# Mutating a minibinder against the endonuclease VapC

The target is the tRNA(fMet)-specific endonuclease VapC from Methanosarcinales.

Target sequence: MKLDDFNLSENIFIDANIFIYVSQSEPMYGRACIDFLERVEYMEIKAITTPVVLNEVSYKLLIAKAGELLDTDRFWKIHEELKDQKFIKTCYGIVEEFREYIGTLCGLRVEDVRVNDFTRSVDLGYEFGLITTDSYHVAVMERLGIKHIATNDSDFERVDFVEVWDPQYWT

Starting minibinder: GEEEELVTLAMKIRRGKSGEDLTPEELEEHKRLLRKYKEEKWALLKALIQFTIDQGPNVTPESAKAFLRSQ

The predicted pose of the binder on its target:
Amino acid sequence: MKLDDFNLSENIFIDANIFIYVSQSEPMYGRACIDFLERVEYMEIKAITTPVVLNEVSYKLLIAKAGELLDTDRFWKIHEELKDQKFIKTCYGIVEEFREYIGTLCGLRVEDVRVNDFTRSVDLGYEFGLITTDSYHVAVMERLGIKHIATNDSDFERVDFVEVWDPQYWT
Amino acid sequence: GEEEELVTLAMKIRRGKSGEDLTPEELEEHKRLLRKYKEEKWALLKALIQFTIDQGPNVTPESAKAFLRSQ
């Protein structure tokens, strides 16, 4: 289903790629993600995410900022330069902005991940053929009774109770 | 006035972040207030949102007023 068409009063789980597409101004998906997150900001949509999602986004933003400042996309060089405490502190500005932005999403609830989510995620990952991060999200969704996920990752379609809302912009 | 509007906004943010449903009328007023203060007093709105998050279920009209007066 298309993310632009989500208009239900039910909770929707937000995967990391939704936030990443907005942050990176992605030309194919960014507009749909911006419009969706504005509806979350104004509480028109009730959304849920987790610290696992937020940490993934924060890592990607930190790496992208460092690469921008170093004018490189070389993974090993970026990580070596981030060992400099002064440099990594400079790069953290983008992560601080992301933390502030998350706070402004008044319709977004950040739910804790629990030990039982890890245990359950192993079974779900095995059953539905999901990588570990994705199976964590599914475990949280199962525990909270959430069946909707905003993501561009079609692997979630493998899960029988999950409905995927994709930010594809061709609509 | 402005103080009462911001207190109303803070209490609705707390309810929303706790997963509580707002009535259609409450939601429309919340959206109006959020848009108004985002345009007019963004720095104060951000501080109020952060205060509301930090207080969680403990935020009250009285604590929100005290916070606003401290700004």

All structures and outcomes here come from model predictions, not from experiments.

## Helix 2 and the loop before it

The first design mutates binder His30 to Tyr, Leu34 to Tyr and Ala47 to Glu, which likely disfavors complex formation strongly. In the starting baseline, His30 rests on target Met43, Leu34 lies against target Glu41, Tyr42 and Cys106, and Ala47 in helix 3 has no stable partner. The model cannot place the mutant reliably, and this design alone cannot show which mutation is responsible.

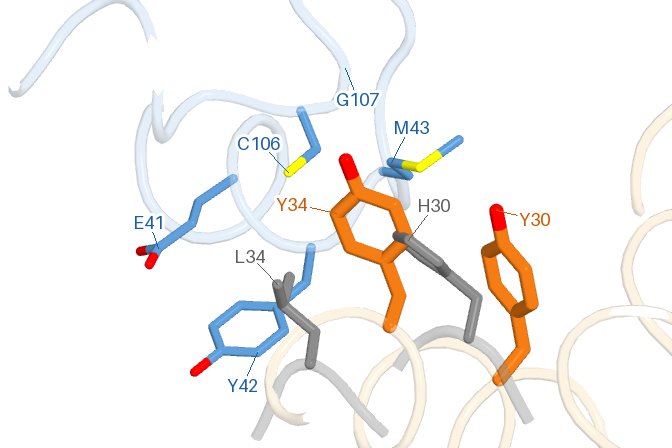
His30 to Tyr and Leu34 to Tyr, overlaid on the baseline pose near target Glu41, Tyr42, Met43 and Cys106, with old side chains gray, new ones orange and target residues blue. Here and below, any dashes link polar atoms that lie close in one sampled model; a bond that most other predictions lack is treated as absent in the text.

Variant Gly19 to Tyr behaves as a severely compromised binder in the prediction. This loop glycine only grazes target Lys46 and Arg109, and the mutant has no dependable binding mode. Glycine permits backbone angles that other residues resist, so tyrosine may distort or crowd the loop.

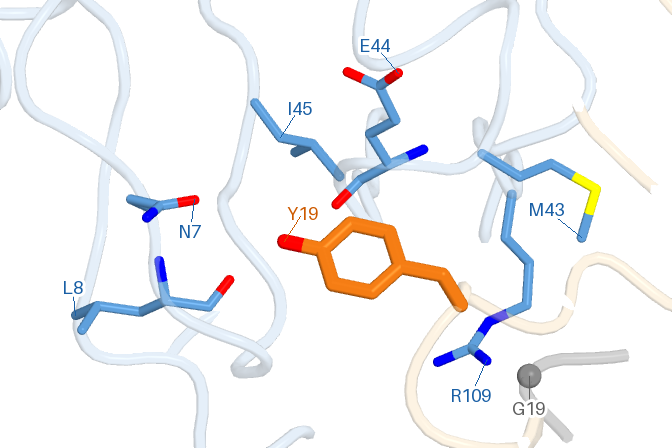
Gly19 to Tyr, overlaid on the baseline pose near target Met43, Glu44, Ile45 and Arg109.

Combining Ser18 to Asn, His30 to Tyr and Leu34 to Tyr is predicted to strongly disfavor binding to the target. Ser18, in helix 1, only brushes target Arg109, yet again no credible complex forms. Both designs with the tyrosine pair include a third mutation, so the pair's own effect remains open.

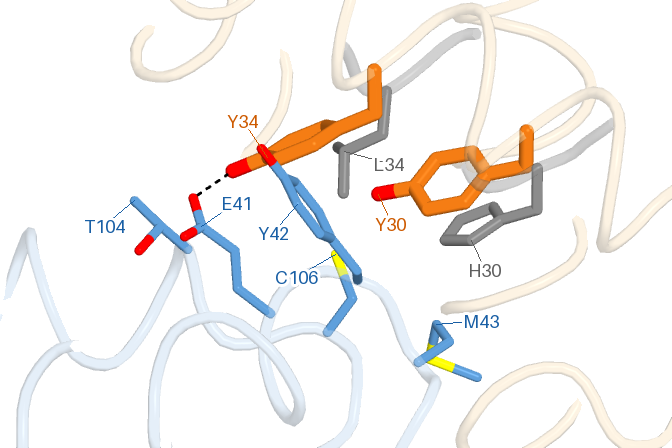
His30 to Tyr and Leu34 to Tyr beside target Glu41, Tyr42, Met43 and Cys106.

On their own, His30 to Tyr and Leu34 to Tyr likely favor complex formation. Where His30 touched only target Met43, Tyr30 packs against target Tyr42 and Cys106 and hydrogen-bonds to the backbone of Glu41. Tyr34 keeps leucine's packing on Glu41 and Tyr42 and adds a hydrogen bond to Glu41. Elsewhere, binder Lys17 takes up a contact with target Gly103 as binder Ile53 loses one.

Tyrosine plausibly suits this mixed surface because its ring covers nonpolar atoms while its hydroxyl reaches a polar partner. The comparison also points to Ala47 to Glu and Ser18 to Asn as the causes of the earlier setbacks with this pair, although the contacts do not say why. The double mutant becomes the baseline.

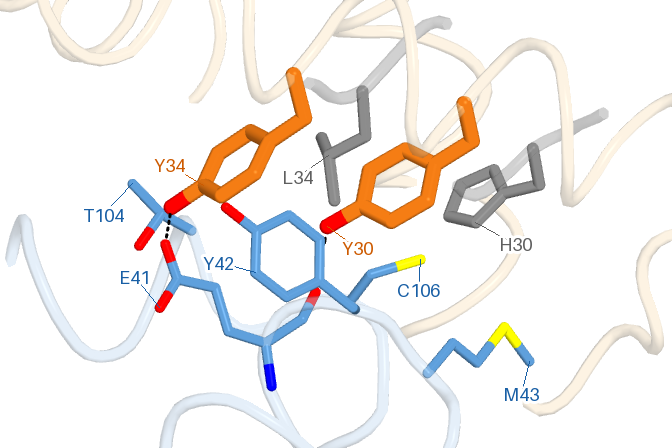
His30 to Tyr and Leu34 to Tyr among target Glu41, Tyr42, Met43, Thr104 and Cys106.

## The N-terminus and the charged contacts

Variant Gly1 to Ser is modelled as a much poorer binder, with no settled position on the target. The first residue has no lasting target contact in the baseline, so the interface offers no explanation.

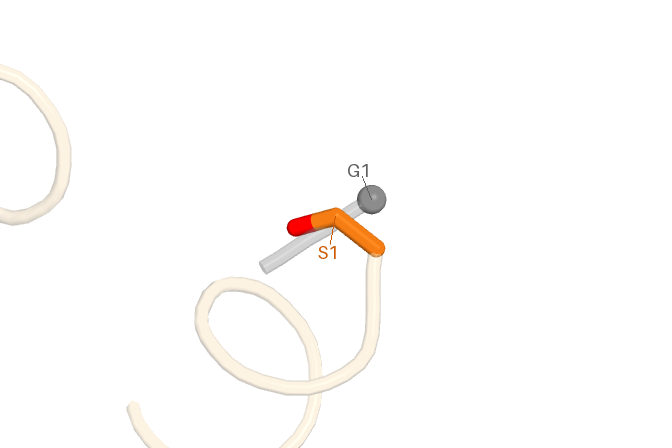
Gly1 to Ser, with no target residue close enough to draw.

Lys31 to Asn with Arg35 to Ala, within the binding region of helix 2, is expected to disfavor binding heavily. Binder Lys31 forms a salt bridge with target Glu44 and packs on it and on Tyr42, while binder Arg35 also leans on Tyr42. The mutant has no reliable pose, perhaps because both replacements are short and neutral, offering neither the reach nor the charge of the originals.

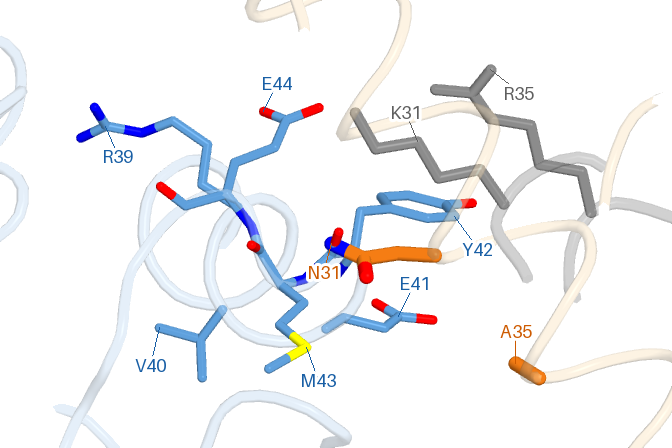
Lys31 to Asn and Arg35 to Ala, overlaid on the baseline pose near target Glu41, Tyr42 and Glu44.

Ile13 to His with Lys38 to Ile likely disfavors complex formation by a wide margin. In the baseline, binder Ile13 in helix 1 packs on target Cys106, and binder Lys38 in helix 2 pairs with target Glu41. The mutations put a polar ring at a hydrophobic contact and a hydrocarbon at a salt bridge. Either mismatch could explain why no convincing complex emerges.

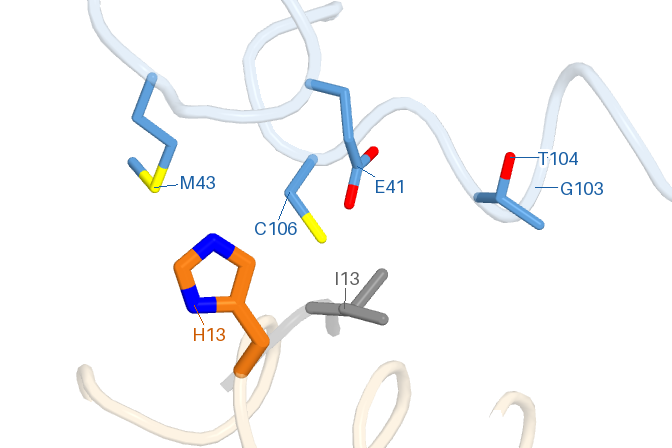
Ile13 to His near target Met43, Gly103, Thr104 and Cys106.

The variant with Val7 to Ile and Asp21 to Pro behaves as a far weaker predicted binder and loses its defined pose. Val7 in helix 1 has no regular target partner, but the loop residue Asp21 forms a salt bridge with target Lys46. Proline removes that charge and restricts the backbone, making it the likelier culprit, though it is not tested alone.

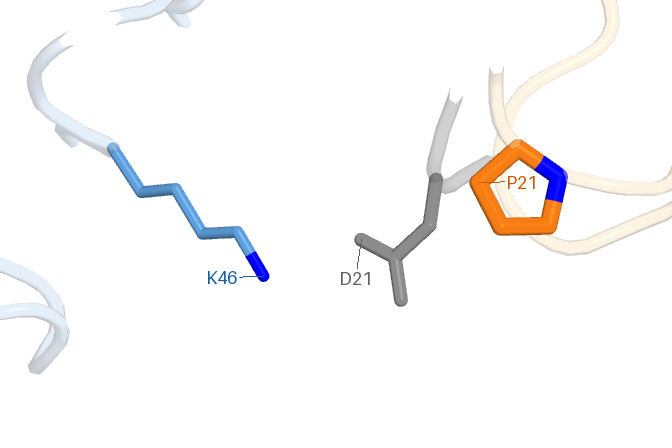
Asp21 to Pro, overlaid on the baseline pose beside target Lys46.

Gly1 to Ser with Lys38 to Arg is predicted to disfavor binding sharply. Arginine could in principle keep the salt bridge from binder position 38 to target Glu41, but the complex is too uncertain to tell. Since Gly1 to Ser fares badly alone, this design says little about arginine.

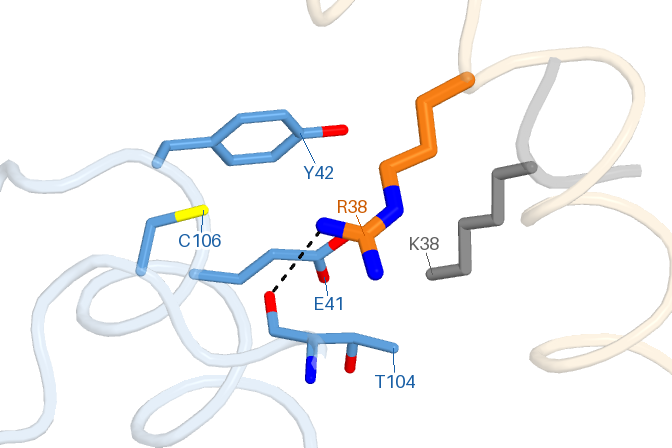
Lys38 to Arg near target Glu41, Tyr42, Thr104 and Cys106.

## The periphery of the interface

Asp54 to Glu likely disfavors complex formation strongly on this baseline. This helix 3 residue makes no sustained contact with the target, and the mutation adds only a methylene group. The contacts do not account for the loss of a reliable pose.

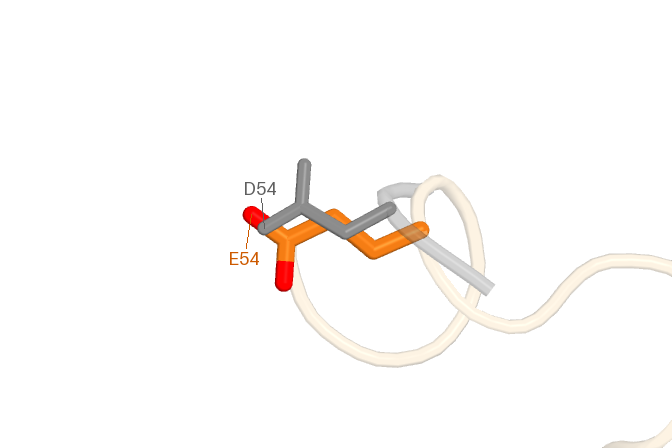
Asp54 to Glu, with no target residue in drawing range.

The variant with Glu39 to Lys, Thr52 to Val and Ala66 to Glu is modelled as a badly compromised binder that the model cannot place. The positions lie in binder helices 2, 3 and 4, and none consistently touches the target. Any effect is presumably indirect, through the binder's fold or charge.

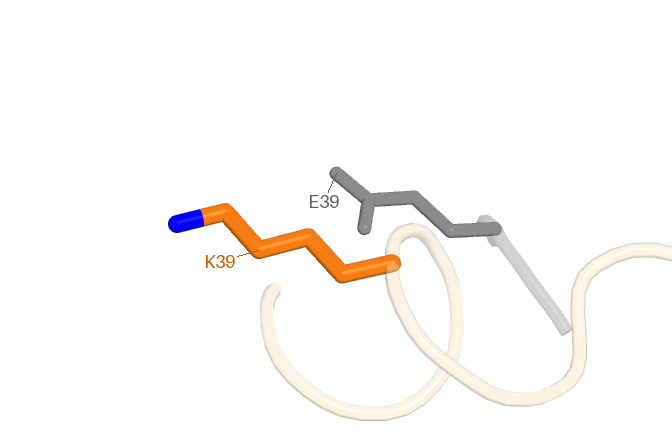
Glu39 to Lys, with no target residue near enough to show.

Arg15 to Met in helix 1 is expected to disfavor binding greatly, leaving no trustworthy pose. It trades a positive charge for a hydrophobic side chain, but Arg15 has no persistent target contact whose loss would explain the result.

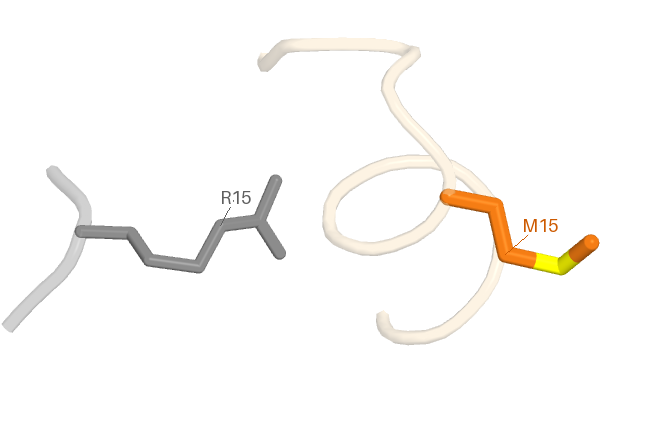
Arg15 to Met, overlaid on the baseline pose with no target residue in range.

Glu39 to Lys alone likely disfavors complex formation strongly as well. This charge reversal could have sufficed to sink the earlier triple mutant, yet Glu39 does not engage the target, and why the pose dissolves is unclear.

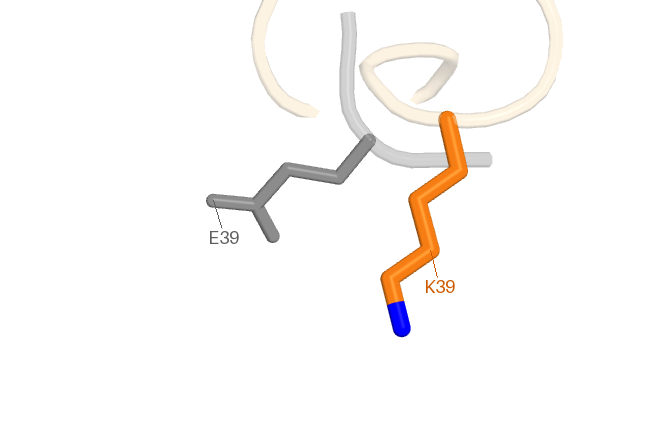
Glu39 to Lys, overlaid on the baseline pose with no target residue nearby.

The variant with Leu22 to Met and Lys31 to Glu behaves as a much worse binder in the model, with no clear binding mode. The binder's loop residue Leu22 packs on target Met43, which methionine might also do. Glu31, however, would face target Glu44 with a like charge. Both designs that remove Lys31 fare poorly, which fits a useful salt bridge, although each carries a second mutation.

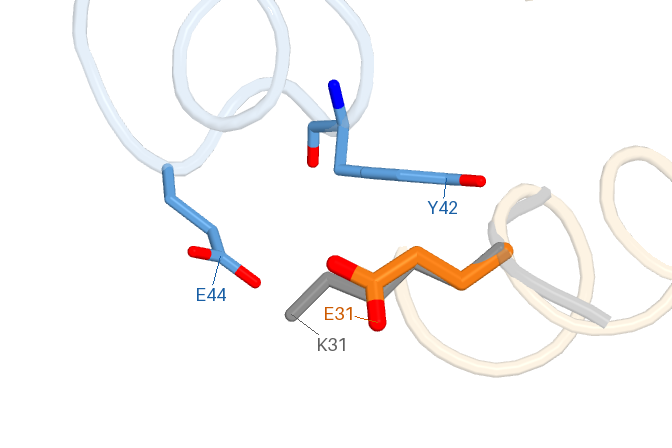
Lys31 to Glu, overlaid on the baseline pose beside target Tyr42 and Glu44.

Together, Lys12 to Tyr, Ser18 to Asn and Glu39 to Lys are predicted to favor binding to the target. Binder position 12, in helix 1, trades a glancing contact with target Cys106 for one with Met43. Asn18 skims target Arg109 as serine did, and Lys39 has no steady partner. Binder Trp42 gains packing on target Gly103, while binder Lys31 loses its packing on Tyr42.

These small shifts do not explain the gain. Asn18 and Lys39 each accompanied a large setback before, so their effects apparently depend on context, and Tyr12 is never tested alone. All three mutations enter the baseline.

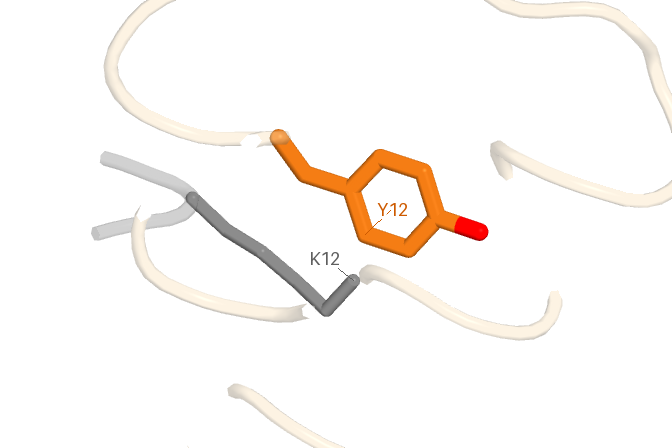
Lys12 to Tyr, with no target residue close enough to draw.

## Helices 2 and 3

Tyr30 to Phe with Tyr34 to Arg likely disfavors complex formation. Binder Phe30 retains the baseline's packing on target Tyr42, Met43 and Cys106 but has no hydroxyl to bond with the Glu41 backbone. Binder Arg34 still touches Tyr42 and Cys106, and exchanges tyrosine's hydrogen bond and packing with Glu41 for a salt bridge.

The design ranks lower even though binder Lys17 gains a hydrogen bond to the backbone of target Leu105 and binder Lys31 returns to Tyr42. This suggests that the tyrosine pair serves Glu41 better than an extra charge does, though the two mutations cannot be separated.

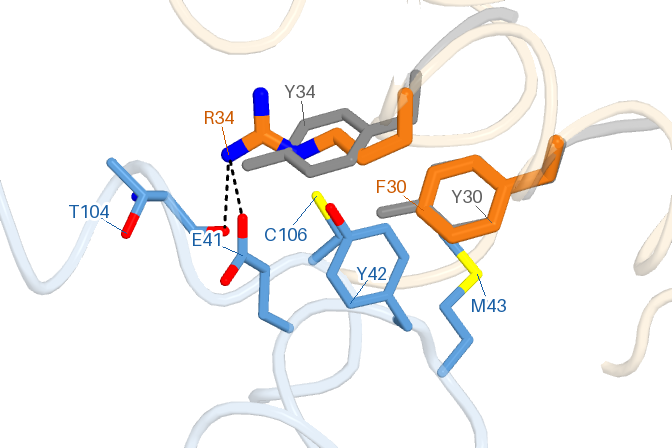
Tyr30 to Phe and Tyr34 to Arg among target Glu41, Tyr42, Met43 and Cys106.

The variant with Tyr30 to Ala, Tyr34 to Arg and binder Lys46 to Ala is a severely compromised binder in the prediction. Alanine removes the whole ring at position 30, along with the charge that pairs helix 3 with target Glu100. The preceding design held a pose with Arg34, so the loss of one here probably reflects either or both alanines.

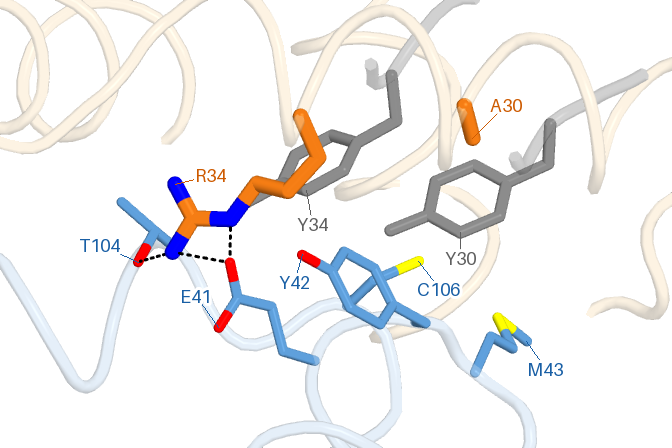
Tyr30 to Ala and Tyr34 to Arg near target Glu41, Tyr42, Met43 and Cys106.

Asp54 to Glu, made on the current baseline, is predicted to favor binding to the target. Like the aspartate, Glu54 has no stable target contact. Binder Lys17, however, gains hydrogen bonds to the backbones of target Ile102 and Leu105, and binder Lys31 packs on Tyr42 again, while binder Trp42 leaves Gly103. The same mutation fared far worse before positions 12, 18 and 39 changed, so any benefit seems indirect and specific to this background. The mutation is kept.

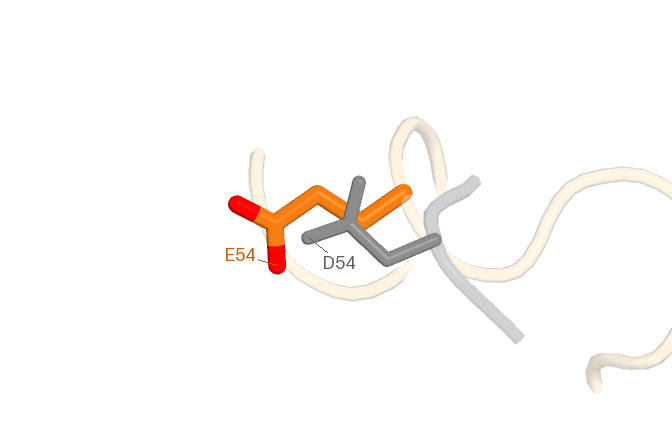
Asp54 to Glu, with the previous binder overlaid on the new pose and no target residue in range.

## The interface as a whole

This last design is the best overall. It ranks far above the start and has a confidently predicted interface, carrying Lys12 to Tyr, Ser18 to Asn, His30 to Tyr, Leu34 to Tyr, Glu39 to Lys and Asp54 to Glu.

Final minibinder: GEEEELVTLAMYIRRGKNGEDLTPEELEEYKRLYRKYKKEKWALLKALIQFTIEQGPNVTPESAKAFLRSQ

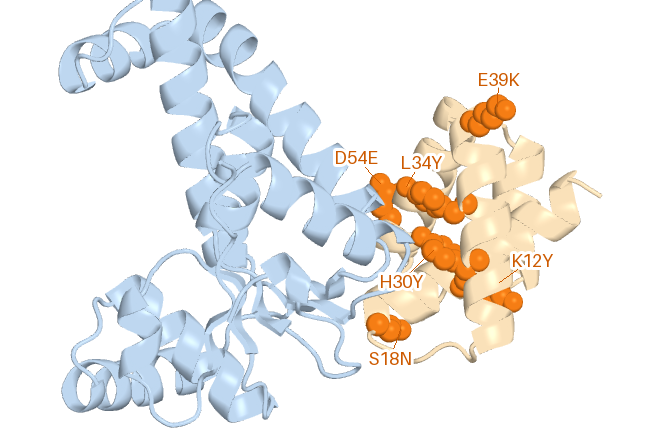
The whole final complex, with the target pale blue, the binder pale orange and side chains that differ from the start as orange spheres.

Against the target patch of Glu41, Tyr42, Met43 and Cys106, the predictions favor tyrosines at binder positions 30 and 34, which pack and hydrogen-bond at once. Hydrophobic binder residues surround them, with Ile13 on Cys106 and Leu22 and Leu27 on Met43. Binder Trp42, Ile49 and Ile53 cover target Thr104 and Gly103, and binder Lys17 hydrogen-bonds to the target backbone at Ile102, Gly103 and Leu105. Of these supporting residues, only Ile13 and Leu22 are mutated, and never alone.

The favored designs also keep complementary charges: binder Lys31, Lys38 and Lys46 meet target Glu44, Glu41 and Glu100, and binder Asp21 meets target Lys46. Binder Gly19 ends up hydrogen-bonding through its backbone to that same target lysine.

The predictions argue against bulk at position 19, replacing the tyrosine pair, and removing or reversing the paired charges, though most of this evidence comes from combined mutations. Positions away from the target are not automatically safe either, and a mutation there needs judging afresh on each baseline.